Target, ribonuclease VapC from Rhizobiaceae: MLKYLLDTNVVSELRKVGDGKADANVTKWVGAQDSNDLFISAITILEIERGILTIQRRDAAQGSRLRGWMDSRVRPEFAERVLPIDDAIATRCAHLHIPDRRNEADALIAATALVHGLTVVTRNVQDFDDTGVIVVDPWQD

Starting nanobody: QLQLVESGGGLVQAGGSMRLSCAASRNIVGFQMGWHRQAPGKQRELVAKIDLLITFEADSVKGRFTISRDNTKNTVYLQMNSLKVEDTAVYYCAAEDKRTRETYWGQGTQVTVSS

Co-folded model of the target and the binder:
């Protein structure tokens, strides 16, 4: 049974399920998986938190709804399935920046997947080109 | 192997609110969790279910009932608002193992909505 690291765009898409607006292929793909096999990176936590804080500056009501979603849905769901950035991951991540620097968040996510033997699930498959990470695009059927 | 215990049921007036809890005997991460209900003289029907971040609520309760789960407490909740007499039923917690498709049921908790 394969184990997966969900990129931030997948977690964000699942927020739309409550509104009936989530992509049907993503919903189907995620629904077919055992949740024990689904992980997220501490970097995904950073990205979601930063997004919420950014939105709160412009639209307090929307920021409050997103904070509710993060604190009441995402964090309780993934409480023991958030993978930290440790020495092994940081070391592997440094390798991914040679010869050419790449997006730091993507590099850390890729390094997390490589260290833990996980497949990355993302819409942005190209962001992981040449990392050695196996990638699945759940928007494709 | 998985035991489910419902709590929080009882008598409530129409228009009121009630929260049901379902405590599981072990980790529920690999399960689709749900609430079903059976009114007198009727078949048991799905009320709500949750798997990961994906939720479903039946049309008869949409907008009024919200399912949620806290995996750190091995607990599933059903928040019931704007209760109606027709919501009167025995409410059952259910867990479906995503790998084996085996389903586990609680003993049920009575919810009675008085006019």
């Amino acid at each position: 049974m394969l184990k997966y690291l969900l990129d931030t765009n997948v977690v964000s898409e699942l927020r739309k399920v409550g509104d009936g607006k989530a992509d049907a292929n993503v919903t189907k793909w995620v629904g077919a998986q055992d949740s024990n096999d689904l992980f997220i990176s501490a970097i995904t936590i950073l990205e979601i938190e930063r997004g919420i804080l950014t939105i709160q500056r412009r639209d307090a009501a929307q920021g409050s709804r997103l904070r509710g979603w993060m604190d009441s849905r995402v964090r309780p769901e993934f409480a023991e399935r958030v993978l930290p950035i440790d020495d092994a991951i940081a070391t592997r991540c440094a390798h991914l920046h040679i010869p050419d620097r790449r997006n730091e968040a993507d590099a850390l996510i890729a390094a997390t997947a490589l260290v833990h033997g996980l497949t990355v699930v993302t819409r942005n498959v190209q962001d992981f080109d040449d990392t050695g990470v196996i990638v699945v695009d759940p928007w494709q059927d | 192997q998985l035991q489910l215990v419902e709590s929080g049921g009882g008598l409530v007036q129409a228009g009121g609110s009630m929260r049901l809890s379902c405590a599981a005997s072990r980790n529920i991460v690999g399960f689709q969790m749900g609430w079903h209900r059976q009114a007198p003289g009727k078949q048991r029907e799905l009320v709500a279910k949750i798997d990961l971040l994906i939720t479903f609520e039946a049309d008869s309760v949409k907008g009024r009932f919200t399912i949620s789960r806290d995996n750190t407490k091995n607990t599933v909740y059903l928040q019931m608002n704007s209760l109606k007499v027709e919501d009167t039923a025995v409410y059952y917690c259910a867990a479906e193992d995503k790998r084996t498709r085996e389903t586990y049921w609680g003993q049920g908790t009575q919810v009675t909505v008085s006019s």

The site is largely helical. The nanobody's CDR2 meets a hydrophobic patch around target L14, V30, L38, V74 and F78, while CDR1 and CDR3 reach the polar stretch from target G31 to D37. The framework rests against target P76 and E77. Numbering is sequential along each chain, not an antibody scheme.

All structures and outcomes here are computed, and none has been confirmed by experiment. Each candidate makes one swap in the current lead, initially the starting nanobody.

## Candidate 1: V29Y

Should I expect V29Y to leave binding intact, or change it?

Prediction: Change it, much for the worse. In CDR1, V29 rests against target S35 and N36. Tyrosine may be too bulky here, but the candidate cannot be placed reliably, so its contacts are unknown.

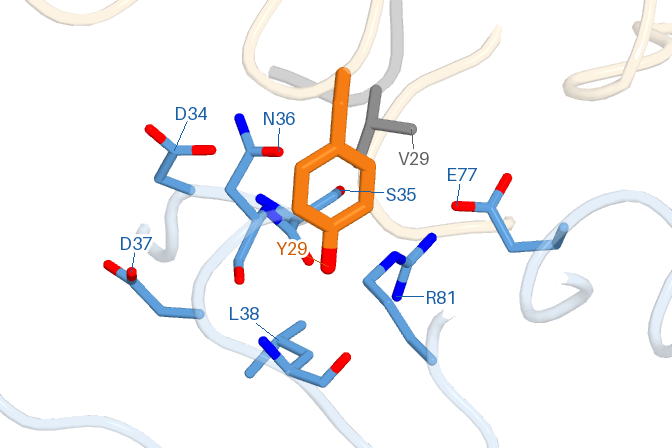
V29Y overlaid on the earlier pose, with the old side chain gray, the new one orange and target residues, including S35 and N36, blue. Dashes in these pictures mark polar contacts in a single prediction; the text goes by what most predictions agree on, which may be fewer bonds.

## Candidate 2: K98Y

Does K98Y help, hurt, or make no difference?

Prediction: It hurts badly. In CDR3, K98 hydrogen-bonds to the backbone of target G31 and Q33. Tyrosine probably cannot reproduce lysine's flexible reach, though there is no trustworthy pose to confirm this.

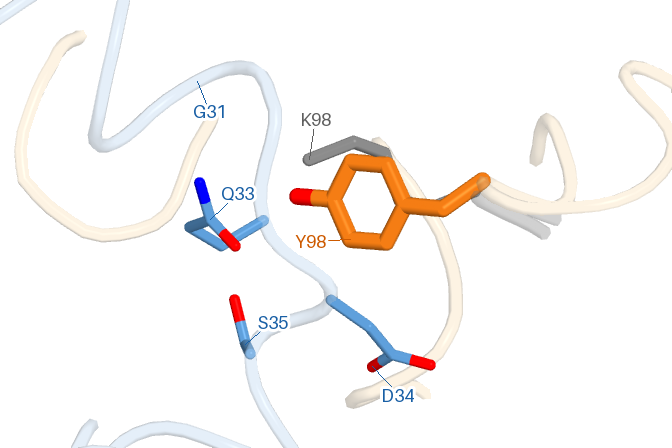
K98Y overlaid on the earlier pose, near target G31 and Q33.

## Candidate 3: D51Y

How does D51Y affect binding?

Prediction: It boosts binding greatly. In CDR2, D51 only grazes target G31 and S35. Tyrosine packs against both and hydrogen-bonds to the backbone of target Q33 and S35, apparently filling unused space. Binder G30 and L52 also gain contacts with target S35, although K98 loses its bond to target Q33. This becomes the current lead.

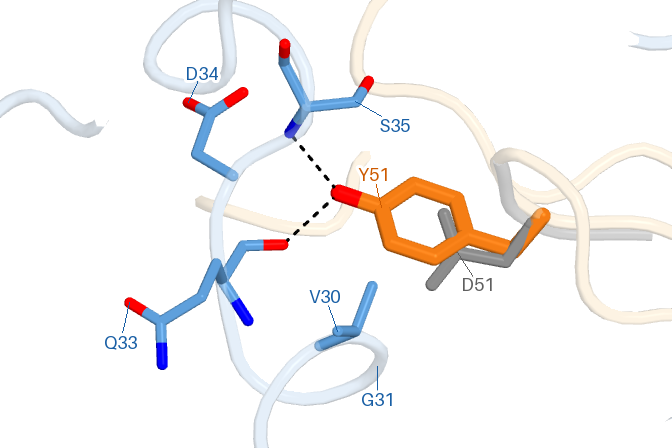
D51Y beside target G31, Q33 and S35.

## Candidate 4: L53F

What happens to binding if we go with L53F?

Prediction: It gets much weaker. In CDR2, L53 nestles among target L14, R73, V74, E77 and F78. Phenylalanine touches the same residues, but contacts shift elsewhere: despite some gains, binder I54 leaves target V30, and binder R69 loses its salt bridge to target E77. The larger ring may disturb how the nanobody sits.

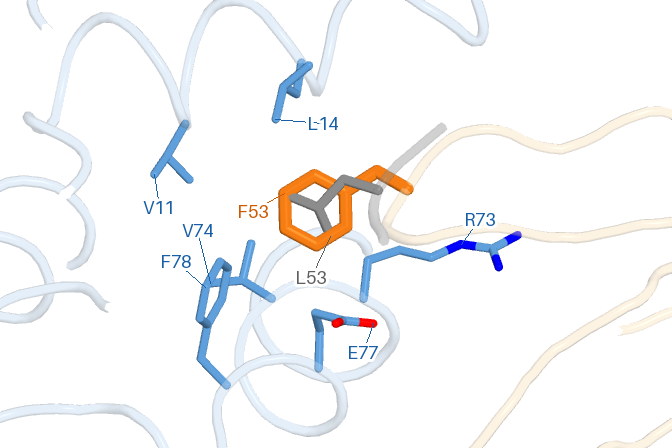
L53F among target L14, V74 and F78.

## Candidate 5: V29S

How would V29S change the interaction with the target?

Prediction: It would weaken it sharply. In the current lead, V29 packs against target S35, N36 and R81. Serine hydrogen-bonds to the first two but gives up the packing, and framework links to target R73 and E77 disappear. Together with the tyrosine result, this suggests a need for a compact, nonpolar side chain.

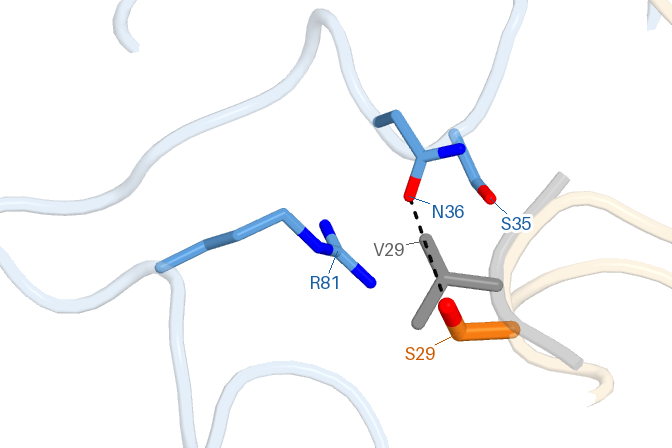
V29S beside target S35, N36 and R81.

## Candidate 6: I54T

Should I expect I54T to preserve binding, or change it?

Prediction: Change it, for the worse. In CDR2, I54 lies against target L14, T27 and V30, whereas threonine reaches only target V17. A smaller, more polar residue probably covers this greasy surface less well.

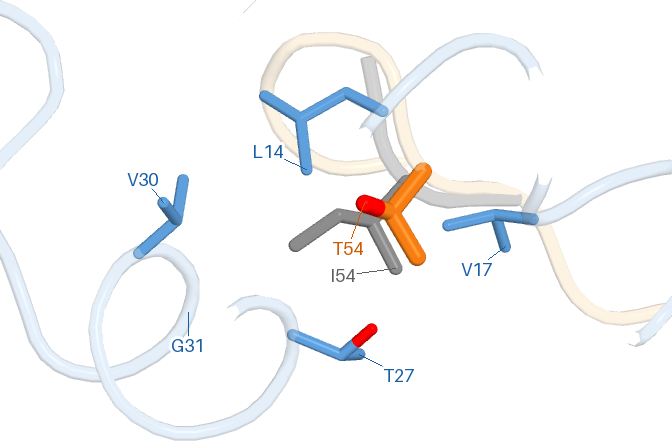
I54T near target L14, V17, T27 and V30.

## Candidate 7: F56D

Rate F56D: helps, hurts, or neutral?

Prediction: Helps. Neither residue at this CDR2 position keeps a stable contact with the target, so the contacts do not explain the gain. The current lead now carries D51Y/F56D.

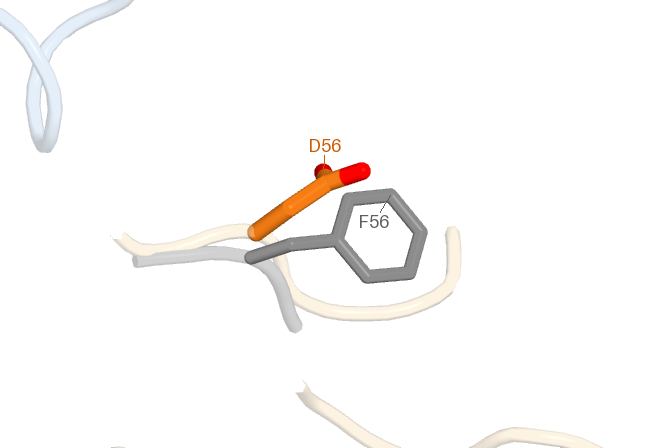
F56D, with no target residue near enough to draw.

## Candidate 8: G30T

Briefly, what does G30T do to binding?

Prediction: It erodes binding severely. In CDR1, the G30 backbone hydrogen-bonds to target S35. Threonine loses that bond and merely brushes target D34 and N36, while the backbone bond of binder V29 moves from target N36 to S35. Glycine may permit a loop shape that a branched residue resists.

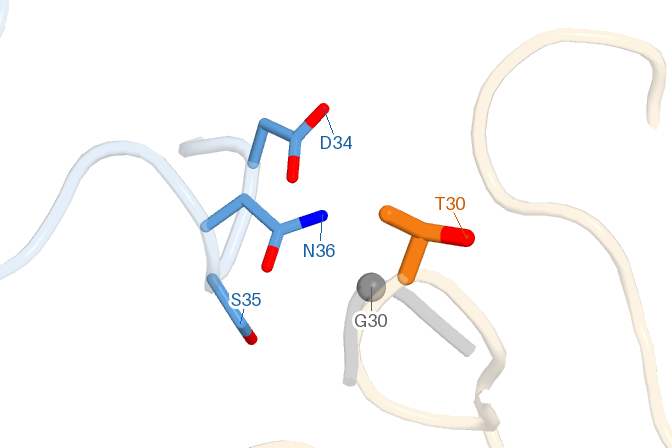
G30T beside target D34, S35 and N36.

## Candidate 9: I54L

What happens to binding with I54L?

Prediction: It is roughly unchanged. Leucine keeps the contact with target T27 but drops those with L14 and V30. Hydrophobic bulk may matter more here than the exact partners. The current lead keeps I54.

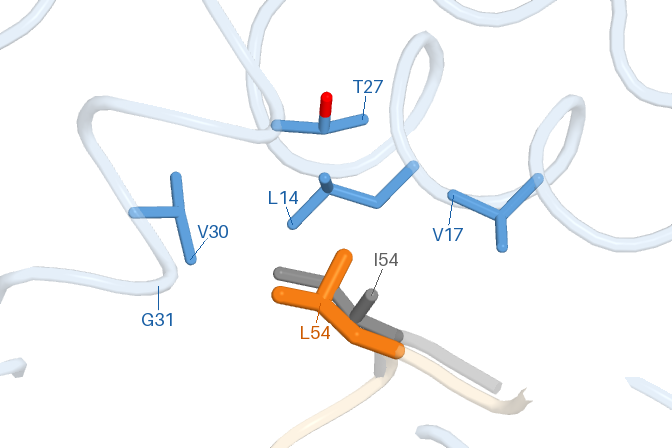
I54L near target L14, T27 and V30.

## Candidate 10: I54M

How would I54M alter the interaction?

Prediction: It likely wouldn't. Methionine retains isoleucine's partners and adds target V17, without a clear benefit. This again suggests tolerance for sizeable nonpolar side chains, and I54 stays.

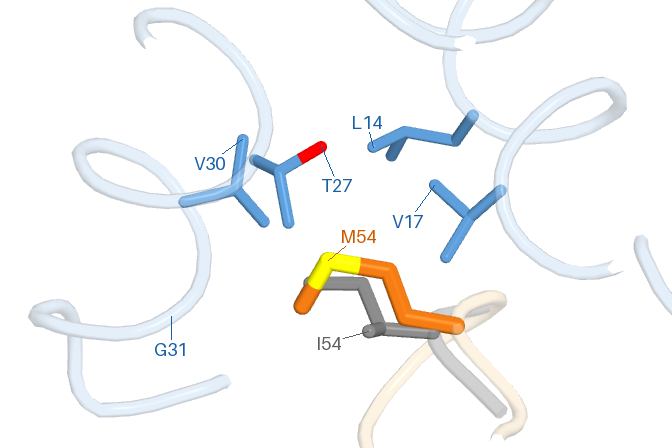
I54M near target L14, V17, T27 and V30.

## Candidate 11: L53E

Will L53E leave binding intact, or change it?

Prediction: Change it, greatly for the worse. Leucine sits in the mostly nonpolar pocket around target L14, V74 and F78. Burying a charge there, near target E77, is probably costly, although no dependable pose emerges for glutamate.

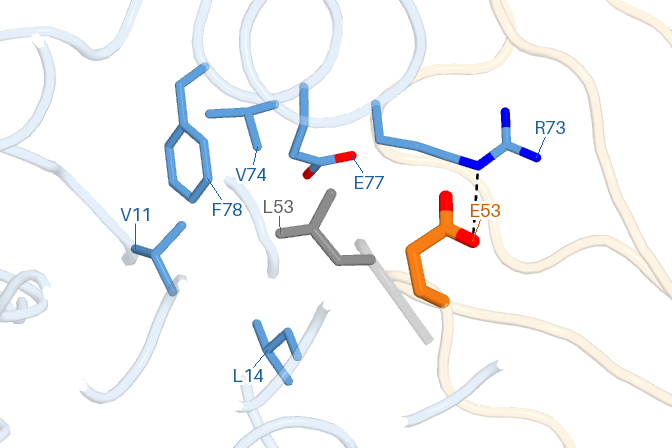
L53E with target L14, V74, E77 and F78.

## Candidate 12: Y51H

Is Y51H helpful, harmful, or neutral?

Prediction: Harmful. Histidine preserves tyrosine's contacts with target G31 and Q33 but loses those with S35. The backbone bonds from binder V29 and G30 also vanish. Like aspartate, histidine seems too short to span this stretch.

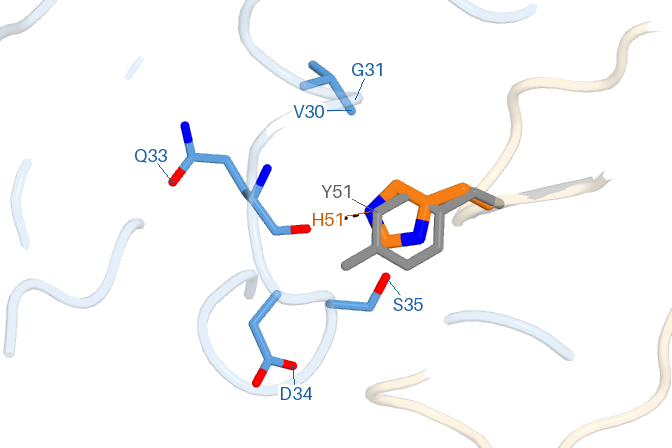
Y51H beside target G31, Q33 and S35.

## Candidate 13: L52V

In short, how does L52V affect binding?

Prediction: It boosts binding. In CDR2, L52 touches target V30, S35, L38 and E77, and valine keeps all but E77. The smaller side chain may fit more comfortably, though the contacts alone do not establish why. L52V joins the current lead.

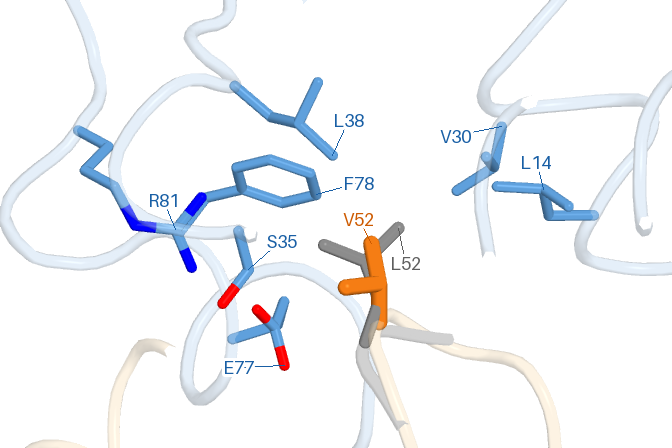
L52V among target V30, S35, L38 and E77.

## Candidate 14: L53Y

What happens to binding if we choose L53Y?

Prediction: It gets far weaker. Tyrosine retains leucine's partners, reaches target W69 and hydrogen-bonds to the backbone of target V11. Those added contacts do not account for the loss. As with phenylalanine, the ring may be too large for the pocket.

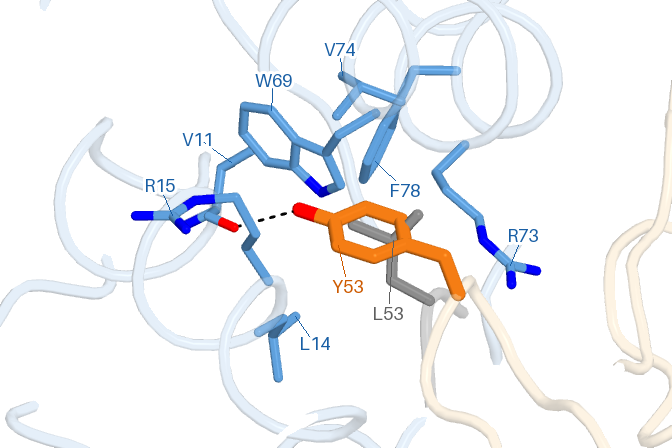
L53Y among target V11, L14, W69 and F78.

## Candidate 15: R99K

How would R99K change the interaction?

Prediction: It would likely stay about the same. Arginine and lysine at this CDR3 position both form a salt bridge with target D34, so either positive residue appears adequate. The current lead keeps R99.

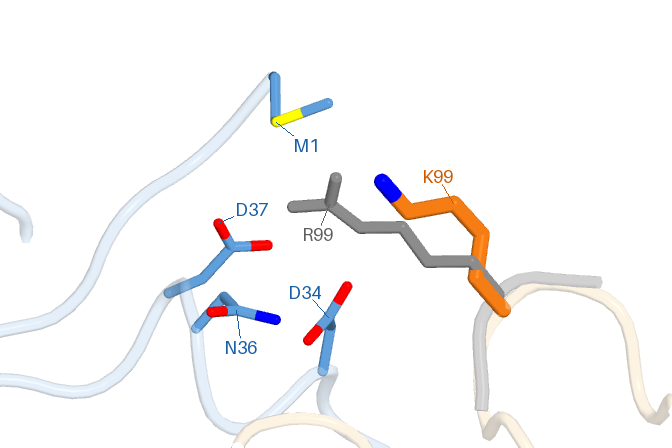
R99K near target D34 and D37.

## What this target wants

The best design overall carries D51Y/L52V/F56D and is predicted to bind far better than the start: QLQLVESGGGLVQAGGSMRLSCAASRNIVGFQMGWHRQAPGKQRELVAKIYVLITDEADSVKGRFTISRDNTKNTVYLQMNSLKVEDTAVYYCAAEDKRTRETYWGQGTQVTVSS

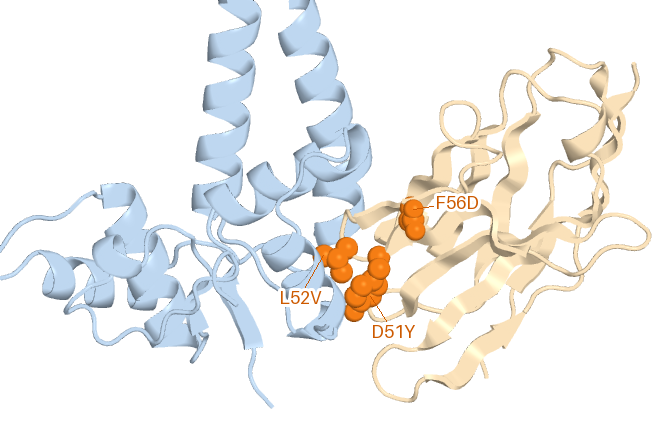
The final complex, with the target pale blue, the binder pale orange and side chains that differ from the start as orange spheres.

On the target's hydrophobic patch, the predictions favor nonpolar, nonaromatic binder residues: valine at 52, leucine at 53, and isoleucine, leucine or methionine at 54. Along the polar stretch, they favor compact V29, flexible G30, and the long side chains of Y51 and K98, which hydrogen-bond to the target backbone. Arginine or lysine at 99 pairs with target D34, while the framework engages target R73, P76 and E77. Aspartate is preferred to phenylalanine at 56, without a direct contact to explain it.

The predictions argue against aromatic rings or glutamate at 53, tyrosine or serine at 29, threonine at 30 or 54, aspartate or histidine at 51, and tyrosine at 98. In these models, a well-fitting side chain appears to matter more than extra contacts.